Designing a minibinder for NAD(P)H-dependent oxidoreductase subunit E

The binder covers a mostly helical surface of NAD(P)H-dependent oxidoreductase subunit E from Bacillota, where hydrophobic and aromatic side chains lie beside charged ones. All structures and changes in binding described here come from computation, not measurement.

Target: MSNKLPDVEEILEGAVKKHGLAVVPLLQEIQEHFRYLPEEVLRKLSQKTGIPLIEIYHAATFYNSLYLTPRAKHQINICTGTTCHIRGSGKLIEEVFQVLGIGPGETTSDGNFTLETVNCLGCCAVAPAMVVDGKYYGNLTPGDVREILNKIMEKAAVEE

Starting binder: SMKREAQRYADELAEIAARFKDKRAIHRLYLAYKLMLKGLQGIKRGLRIVREEFRKVKDKRMKRLFAELIEVFKEMIANN

The 80-residue binder initially presents its first two helices to target L53, I54, Y57, H58 and T61, with salt bridges to target E39 and E116. Each mutant is made from and compared with the best design so far, the incumbent. All substitutions are in the binder.

True or false: with Q7V, the binder no longer binds as well as the starting design?

Prediction: False; it binds about as well. Neither glutamine nor valine at this helix 1 position keeps in contact with the target, and the starting design stays.

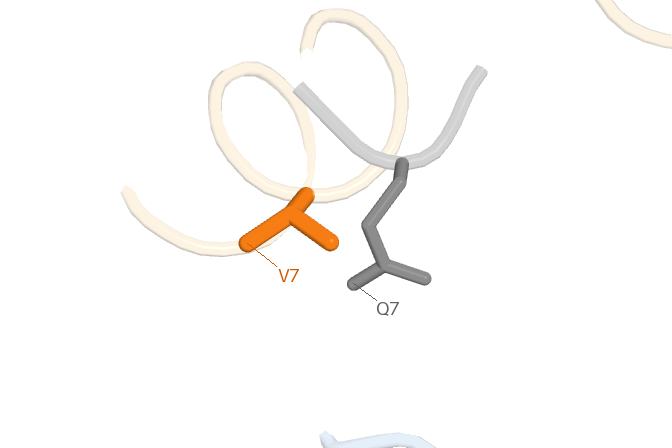
Q7V, with the old side chain in gray and the new in orange; target residues, otherwise blue, are too distant to appear. Here and below, any dashes link polar atoms that lie close in one sampled model; a bond that most other predictions lack is treated as absent in the text.

Could E15I/A17K/K23R/Y30D boost affinity for the target?

Prediction: No, binding likely stays level. The binder adopts a different pose, with I15 on helix 1 against target E39 and Y57. Position 17 leaves target Y57, while positions 23 and 30 on helix 2 leave target T61, I54 and H58. The set is not kept.

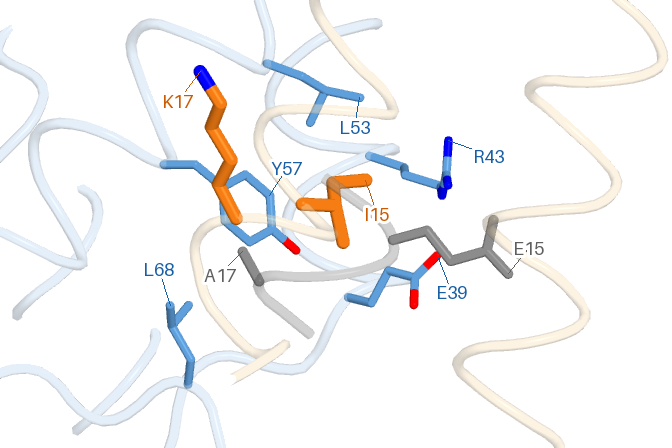
E15I and A17K, with target E39, R43, L53, Y57 and L68.

Does Y30M impair binding?

Prediction: Yes, binding is impaired. The helix 2 tyrosine lies against target I54 and H58, and with methionine the binder cannot be placed reliably. A flexible chain may replace the broad ring poorly in this pose.

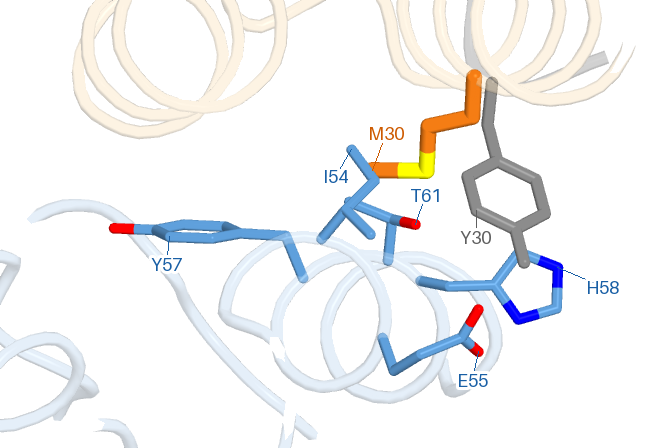
Y30M, with target I54, E55, Y57, H58 and T61.

True or false: with I26V, the binder falls behind the incumbent?

Prediction: False; it binds about equally well. I26 on helix 2 touches target T61, but the mutant's pose is uncertain, so what the shorter valine does is unclear. Isoleucine stays.

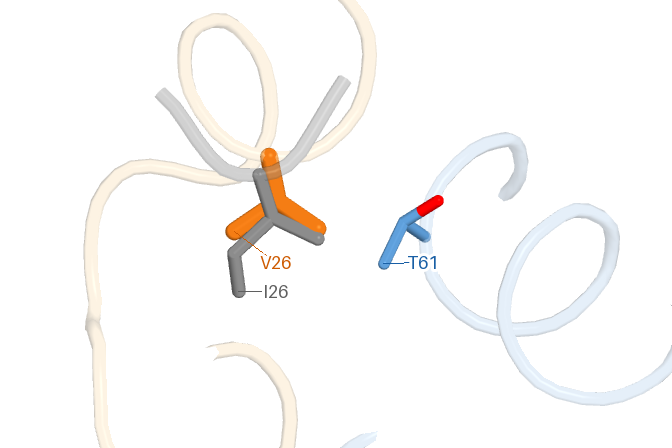
I26V, with target T61.

Could D11L/A17L/A18M/Y30A strengthen binding?

Prediction: No, it likely reduces binding. Helix 1 gains three large hydrophobic side chains, two where alanines meet target Y57 and E39, and helix 2 loses its ring against target I54 and H58. No dependable pose emerges, and no single substitution can be blamed.

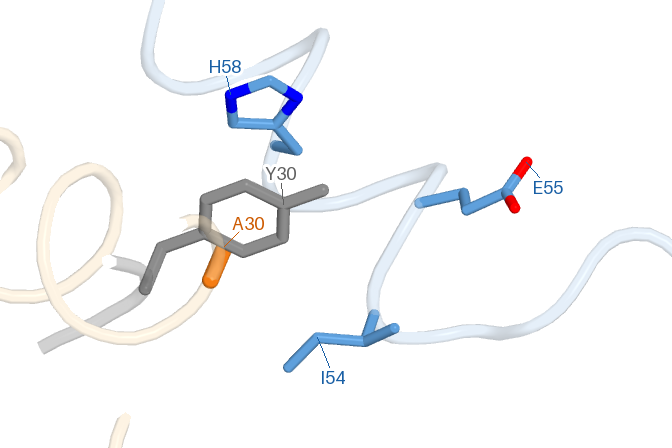
Y30A, with target I54, E55 and H58.

Does A17R weaken binding?

Prediction: Yes, binding suffers. The small helix 1 alanine rests on target Y57, whereas arginine leaves the binder's placement in doubt. A long side chain may not fit the starting pose; the earlier mutant with lysine here holds level, but sits differently.

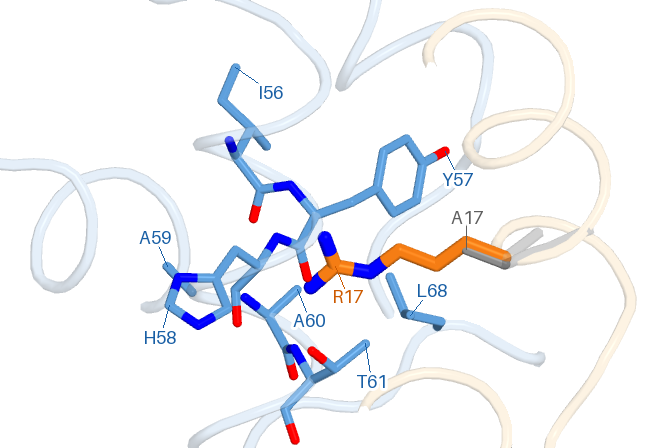
A17R laid onto the earlier design's pose, with target residues including Y57, H58, T61 and L68.

True or false: with R19L, the binder holds the target less well?

Prediction: True, it binds less well. Leucine cannot form the salt bridge from helix 1 to target E39, and the mutant has no clear pose. That charge pair probably helps position the binder.

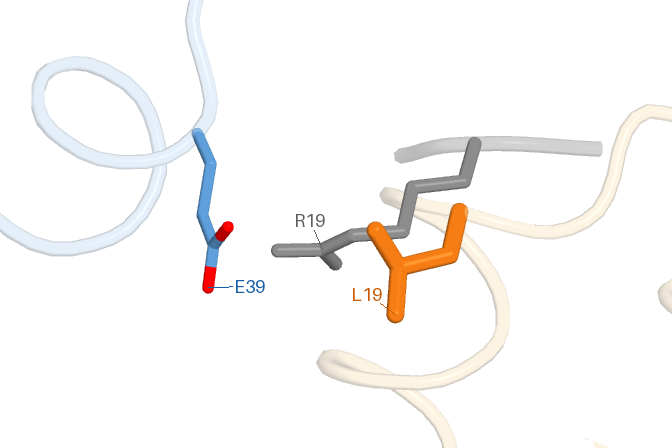
R19L, with target E39.

Could Q7V/R8N/F20L/Q41E raise affinity?

Prediction: Yes, it likely boosts binding, and this mutant becomes the incumbent. None of these positions, three on helix 1 and one on helix 3, steadily touches the target before or after. Elsewhere, binder E15 gains a salt bridge to target R43, binder A14 and K21 meet target I54 and T69 respectively, and binder A10 draws back from I54. The effect seems indirect and cannot be assigned to one substitution, though Q7V alone makes little difference.

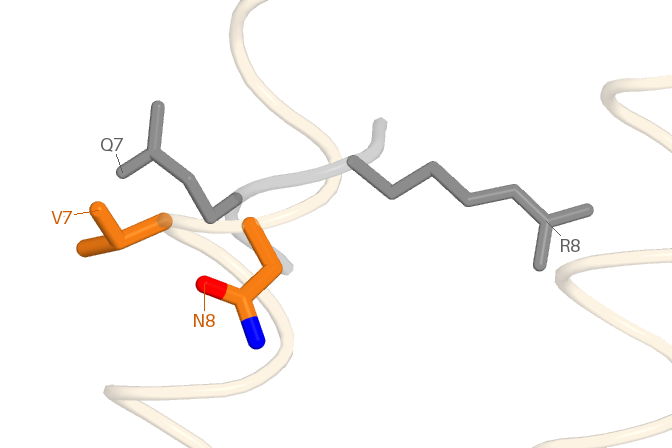
Q7V and R8N, with the old binder laid onto the new pose and no target residue near enough to draw.

Does A10I impair binding?

Prediction: No, it improves binding greatly, and the substitution is carried forward. Alanine on helix 1 only grazes target I54, while the larger, branched isoleucine packs against it, plausibly burying more hydrophobic surface. The pose shifts: binder V7 and D11 reach target P52, and D11 hydrogen-bonds to the backbone of target L53. In exchange, binder L13, A14 and A17 give up contacts with target I54, L53 and Y57 respectively.

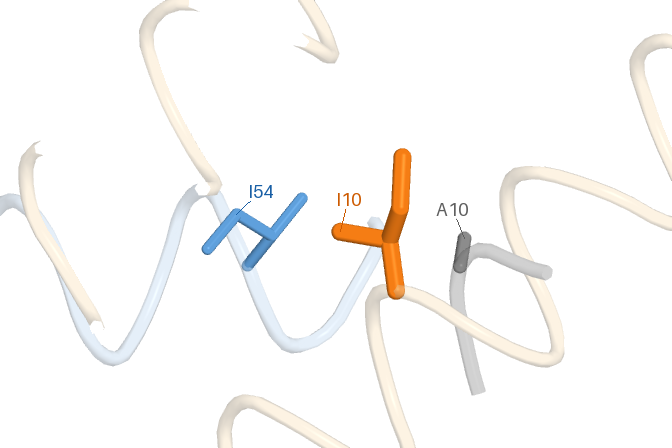
A10I, with target I54.

True or false: with E15A/L29I/Y30Q/Y33W, the binder no longer matches the incumbent?

Prediction: True, it binds less well. On helix 1, A15 loses the salt bridge to target R43, although binder E12 takes it up. The three new helix 2 residues still touch target I54, and the hydrogen bond to target E55 passes from position 33 to 30. Binder V7 and D11 leave target P52, and D11 loses its bond to the target L53 backbone, which may contribute.

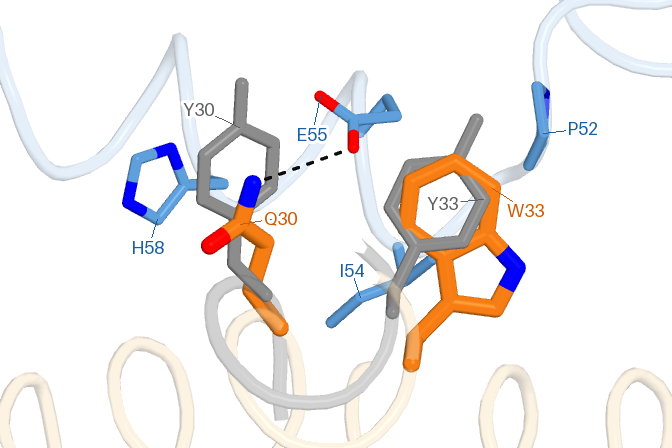
Y33W and Y30Q, with target P52, I54, E55 and H58.

Could I10V/A18T/L29F/Y30H tighten binding?

Prediction: No, it likely reduces binding sharply. On helix 1, the smaller V10 still meets target I54, and T18 adds target L68. On helix 2, F29 scarcely reaches I54, while H30 hydrogen-bonds to target E55 and Y33 ceases to. Poorer packing around target I54 may outweigh the new contacts, including a salt bridge from binder K34 to E55.

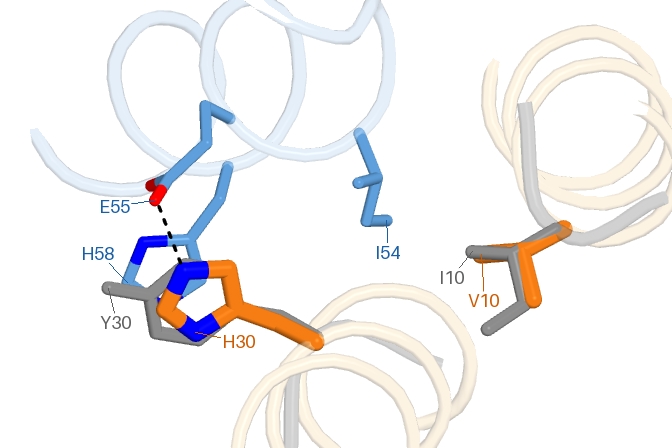
Y30H and I10V, with target I54, E55 and H58.

Does A14S hurt binding?

Prediction: No; binding is left intact. Serine on helix 1 keeps alanine's contact with target I54 and adds target Y57. It seems small enough to fit, but offers no clear gain and is not kept.

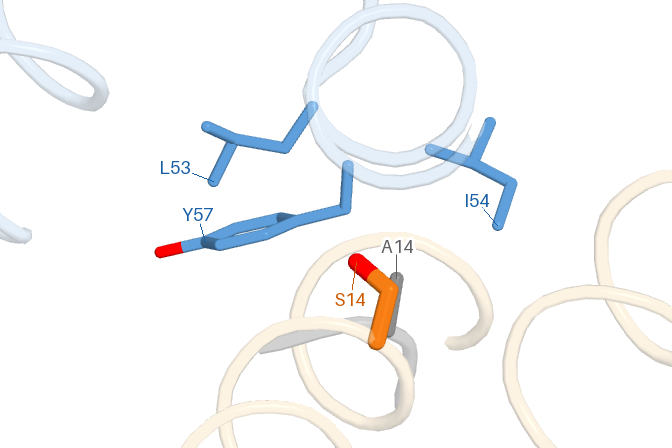
A14S, with target L53, I54 and Y57.

True or false: I26F leaves the binder weaker than the incumbent?

Prediction: True, it binds less well. The helix 2 ring reaches target H58 as well as Y57, and binder R19 gains hydrogen bonds. However, binder V7 and D11 come off target P52, and binder E12 replaces E15 as the partner of target R43. The added bulk may disturb how helix 1 sits.

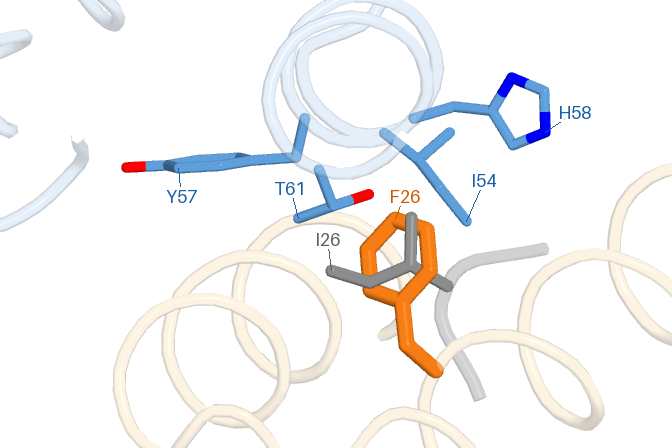
I26F, with target I54, Y57, H58 and T61.

Could V7K/D11N/E15K/Y30T boost affinity?

Prediction: No, it likely weakens binding greatly. The pose shifts, helix 1 positions 7 and 11 lose target P52, and N11 lacks aspartate's hydrogen bonds to the backbone of target L53 and I54. Binder K15 pairs with target E39 but lies near the like charge of R43. On helix 2, T30 keeps target H58 while losing I54 and E55.

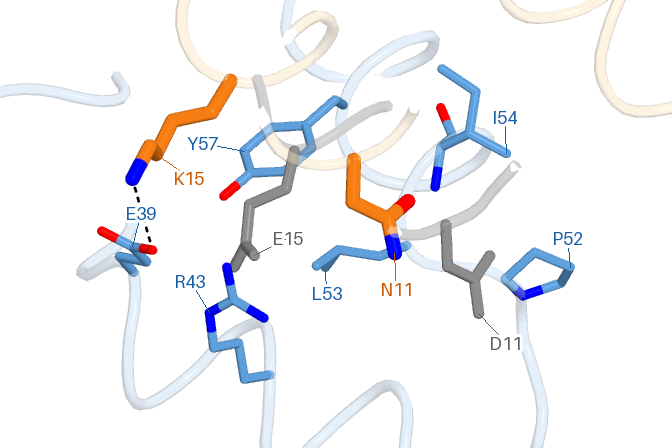
E15K and D11N, with target E39, R43, P52, L53, I54 and Y57.

Does I10L/D22N/I26V/M76I compromise binding?

Prediction: No; binding is about unchanged, and the incumbent stays. Binder L10 only brushes target I54, but binder V26 adds target H58 to its Y57 contact and binder E12 pairs with target R43, perhaps compensating. Position 22 in a loop and position 76 on helix 4 make no lasting target contact either way.

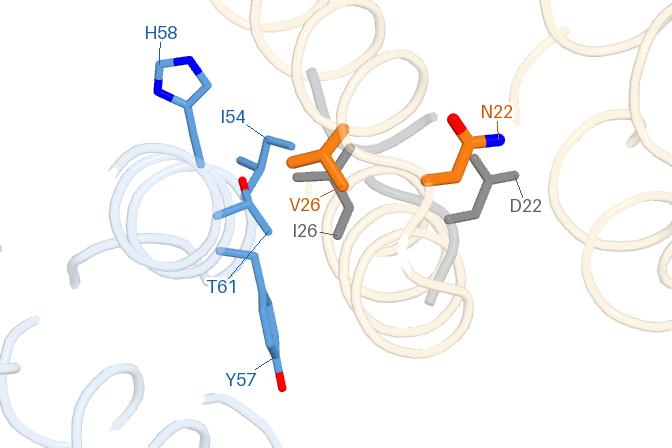
I26V and D22N, with target I54, Y57, H58 and T61.

True or false: with D11T/R19H/K21E/K23E, the binder loses affinity?

Prediction: True, it binds far less well. On helix 1, T11 still touches target L53 but loses P52 and both backbone hydrogen bonds, and H19 trades the salt bridge to target E39 for a hydrogen bond. Binder E21 in the loop and E23 on helix 2 lie against target T69 and T61. The lost polar anchors are plausible causes, though neither is isolated here.

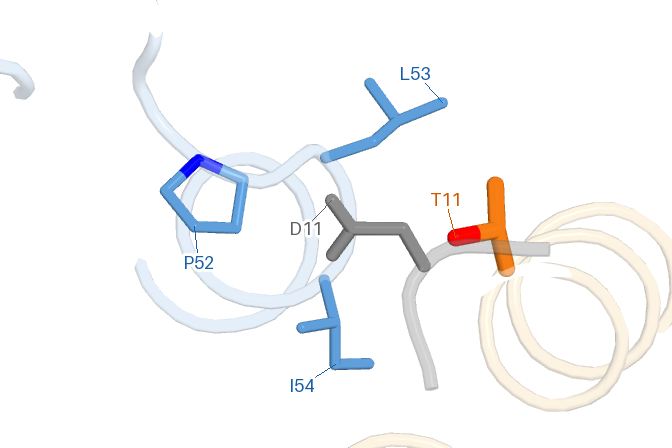
D11T, with target P52, L53 and I54.

Could V7A/D11N/A14G/E15D improve binding?

Prediction: No, it likely cuts binding steeply. Along helix 1, A7 loses target P52, N11 keeps only the I54 bond to the target backbone, and G14 hardly meets the target. Binder D15 still pairs with target R43, but binder Y33 leaves target E55. Thinner packing may be compounded by glycine's tendency to loosen helices.

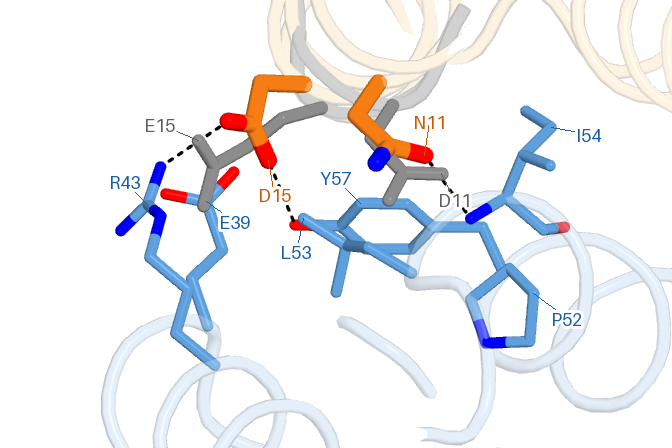
E15D and D11N, with target E39, R43, P52, L53, I54 and Y57.

Does L29A impair binding?

Prediction: No; binding holds about level. Shortening this helix 2 side chain nearly removes its contact with target I54, suggesting that the contact is secondary. With no clear gain, leucine stays.

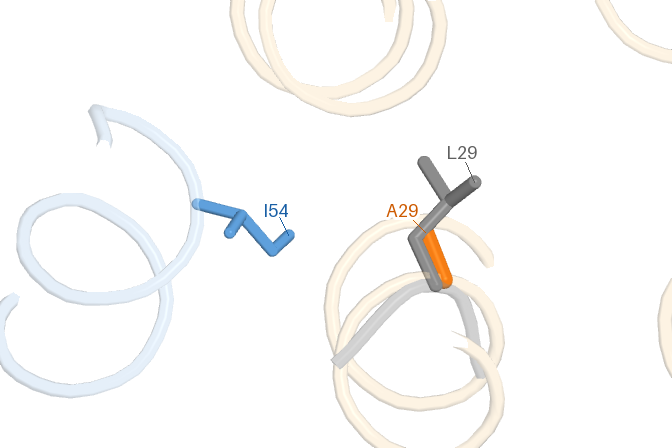
L29A, with target I54.

The best design overall carries Q7V/R8N/A10I/F20L/Q41E. It is predicted to bind far better than the start, with a confidently modelled interface.

Final binder: SMKREAVNYIDELAEIAARLKDKRAIHRLYLAYKLMLKGLEGIKRGLRIVREEFRKVKDKRMKRLFAELIEVFKEMIANN

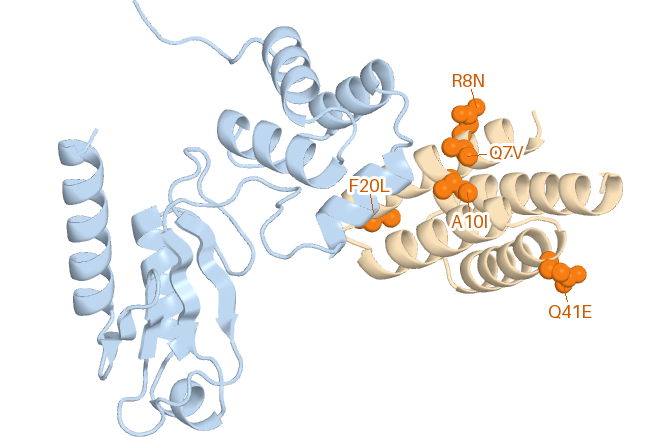
The final complex, with the target pale blue, the binder pale orange and side chains that differ from the start as orange spheres.

The predictions favor close hydrophobic packing around target I54, most clearly from isoleucine at binder position 10. A small residue at 14 and tyrosines at 30 and 33 surround the same spot, while leucine at 29 appears dispensable. Valine at 7 covers target P52, and at 26, beside target Y57, isoleucine does better than phenylalanine.

The favored polar residues are aspartate at 11 for the backbone of target L53 and I54, glutamate at 15 for target R43, and arginine at 19 for target E39, though the support for positions 7, 11, 15 and 33 comes from combined substitutions. The predictions argue against an aromatic ring at 26, leucine at 19, methionine at 30, and combinations that strip away the backbone hydrogen bonds or pull helix 1 off target P52.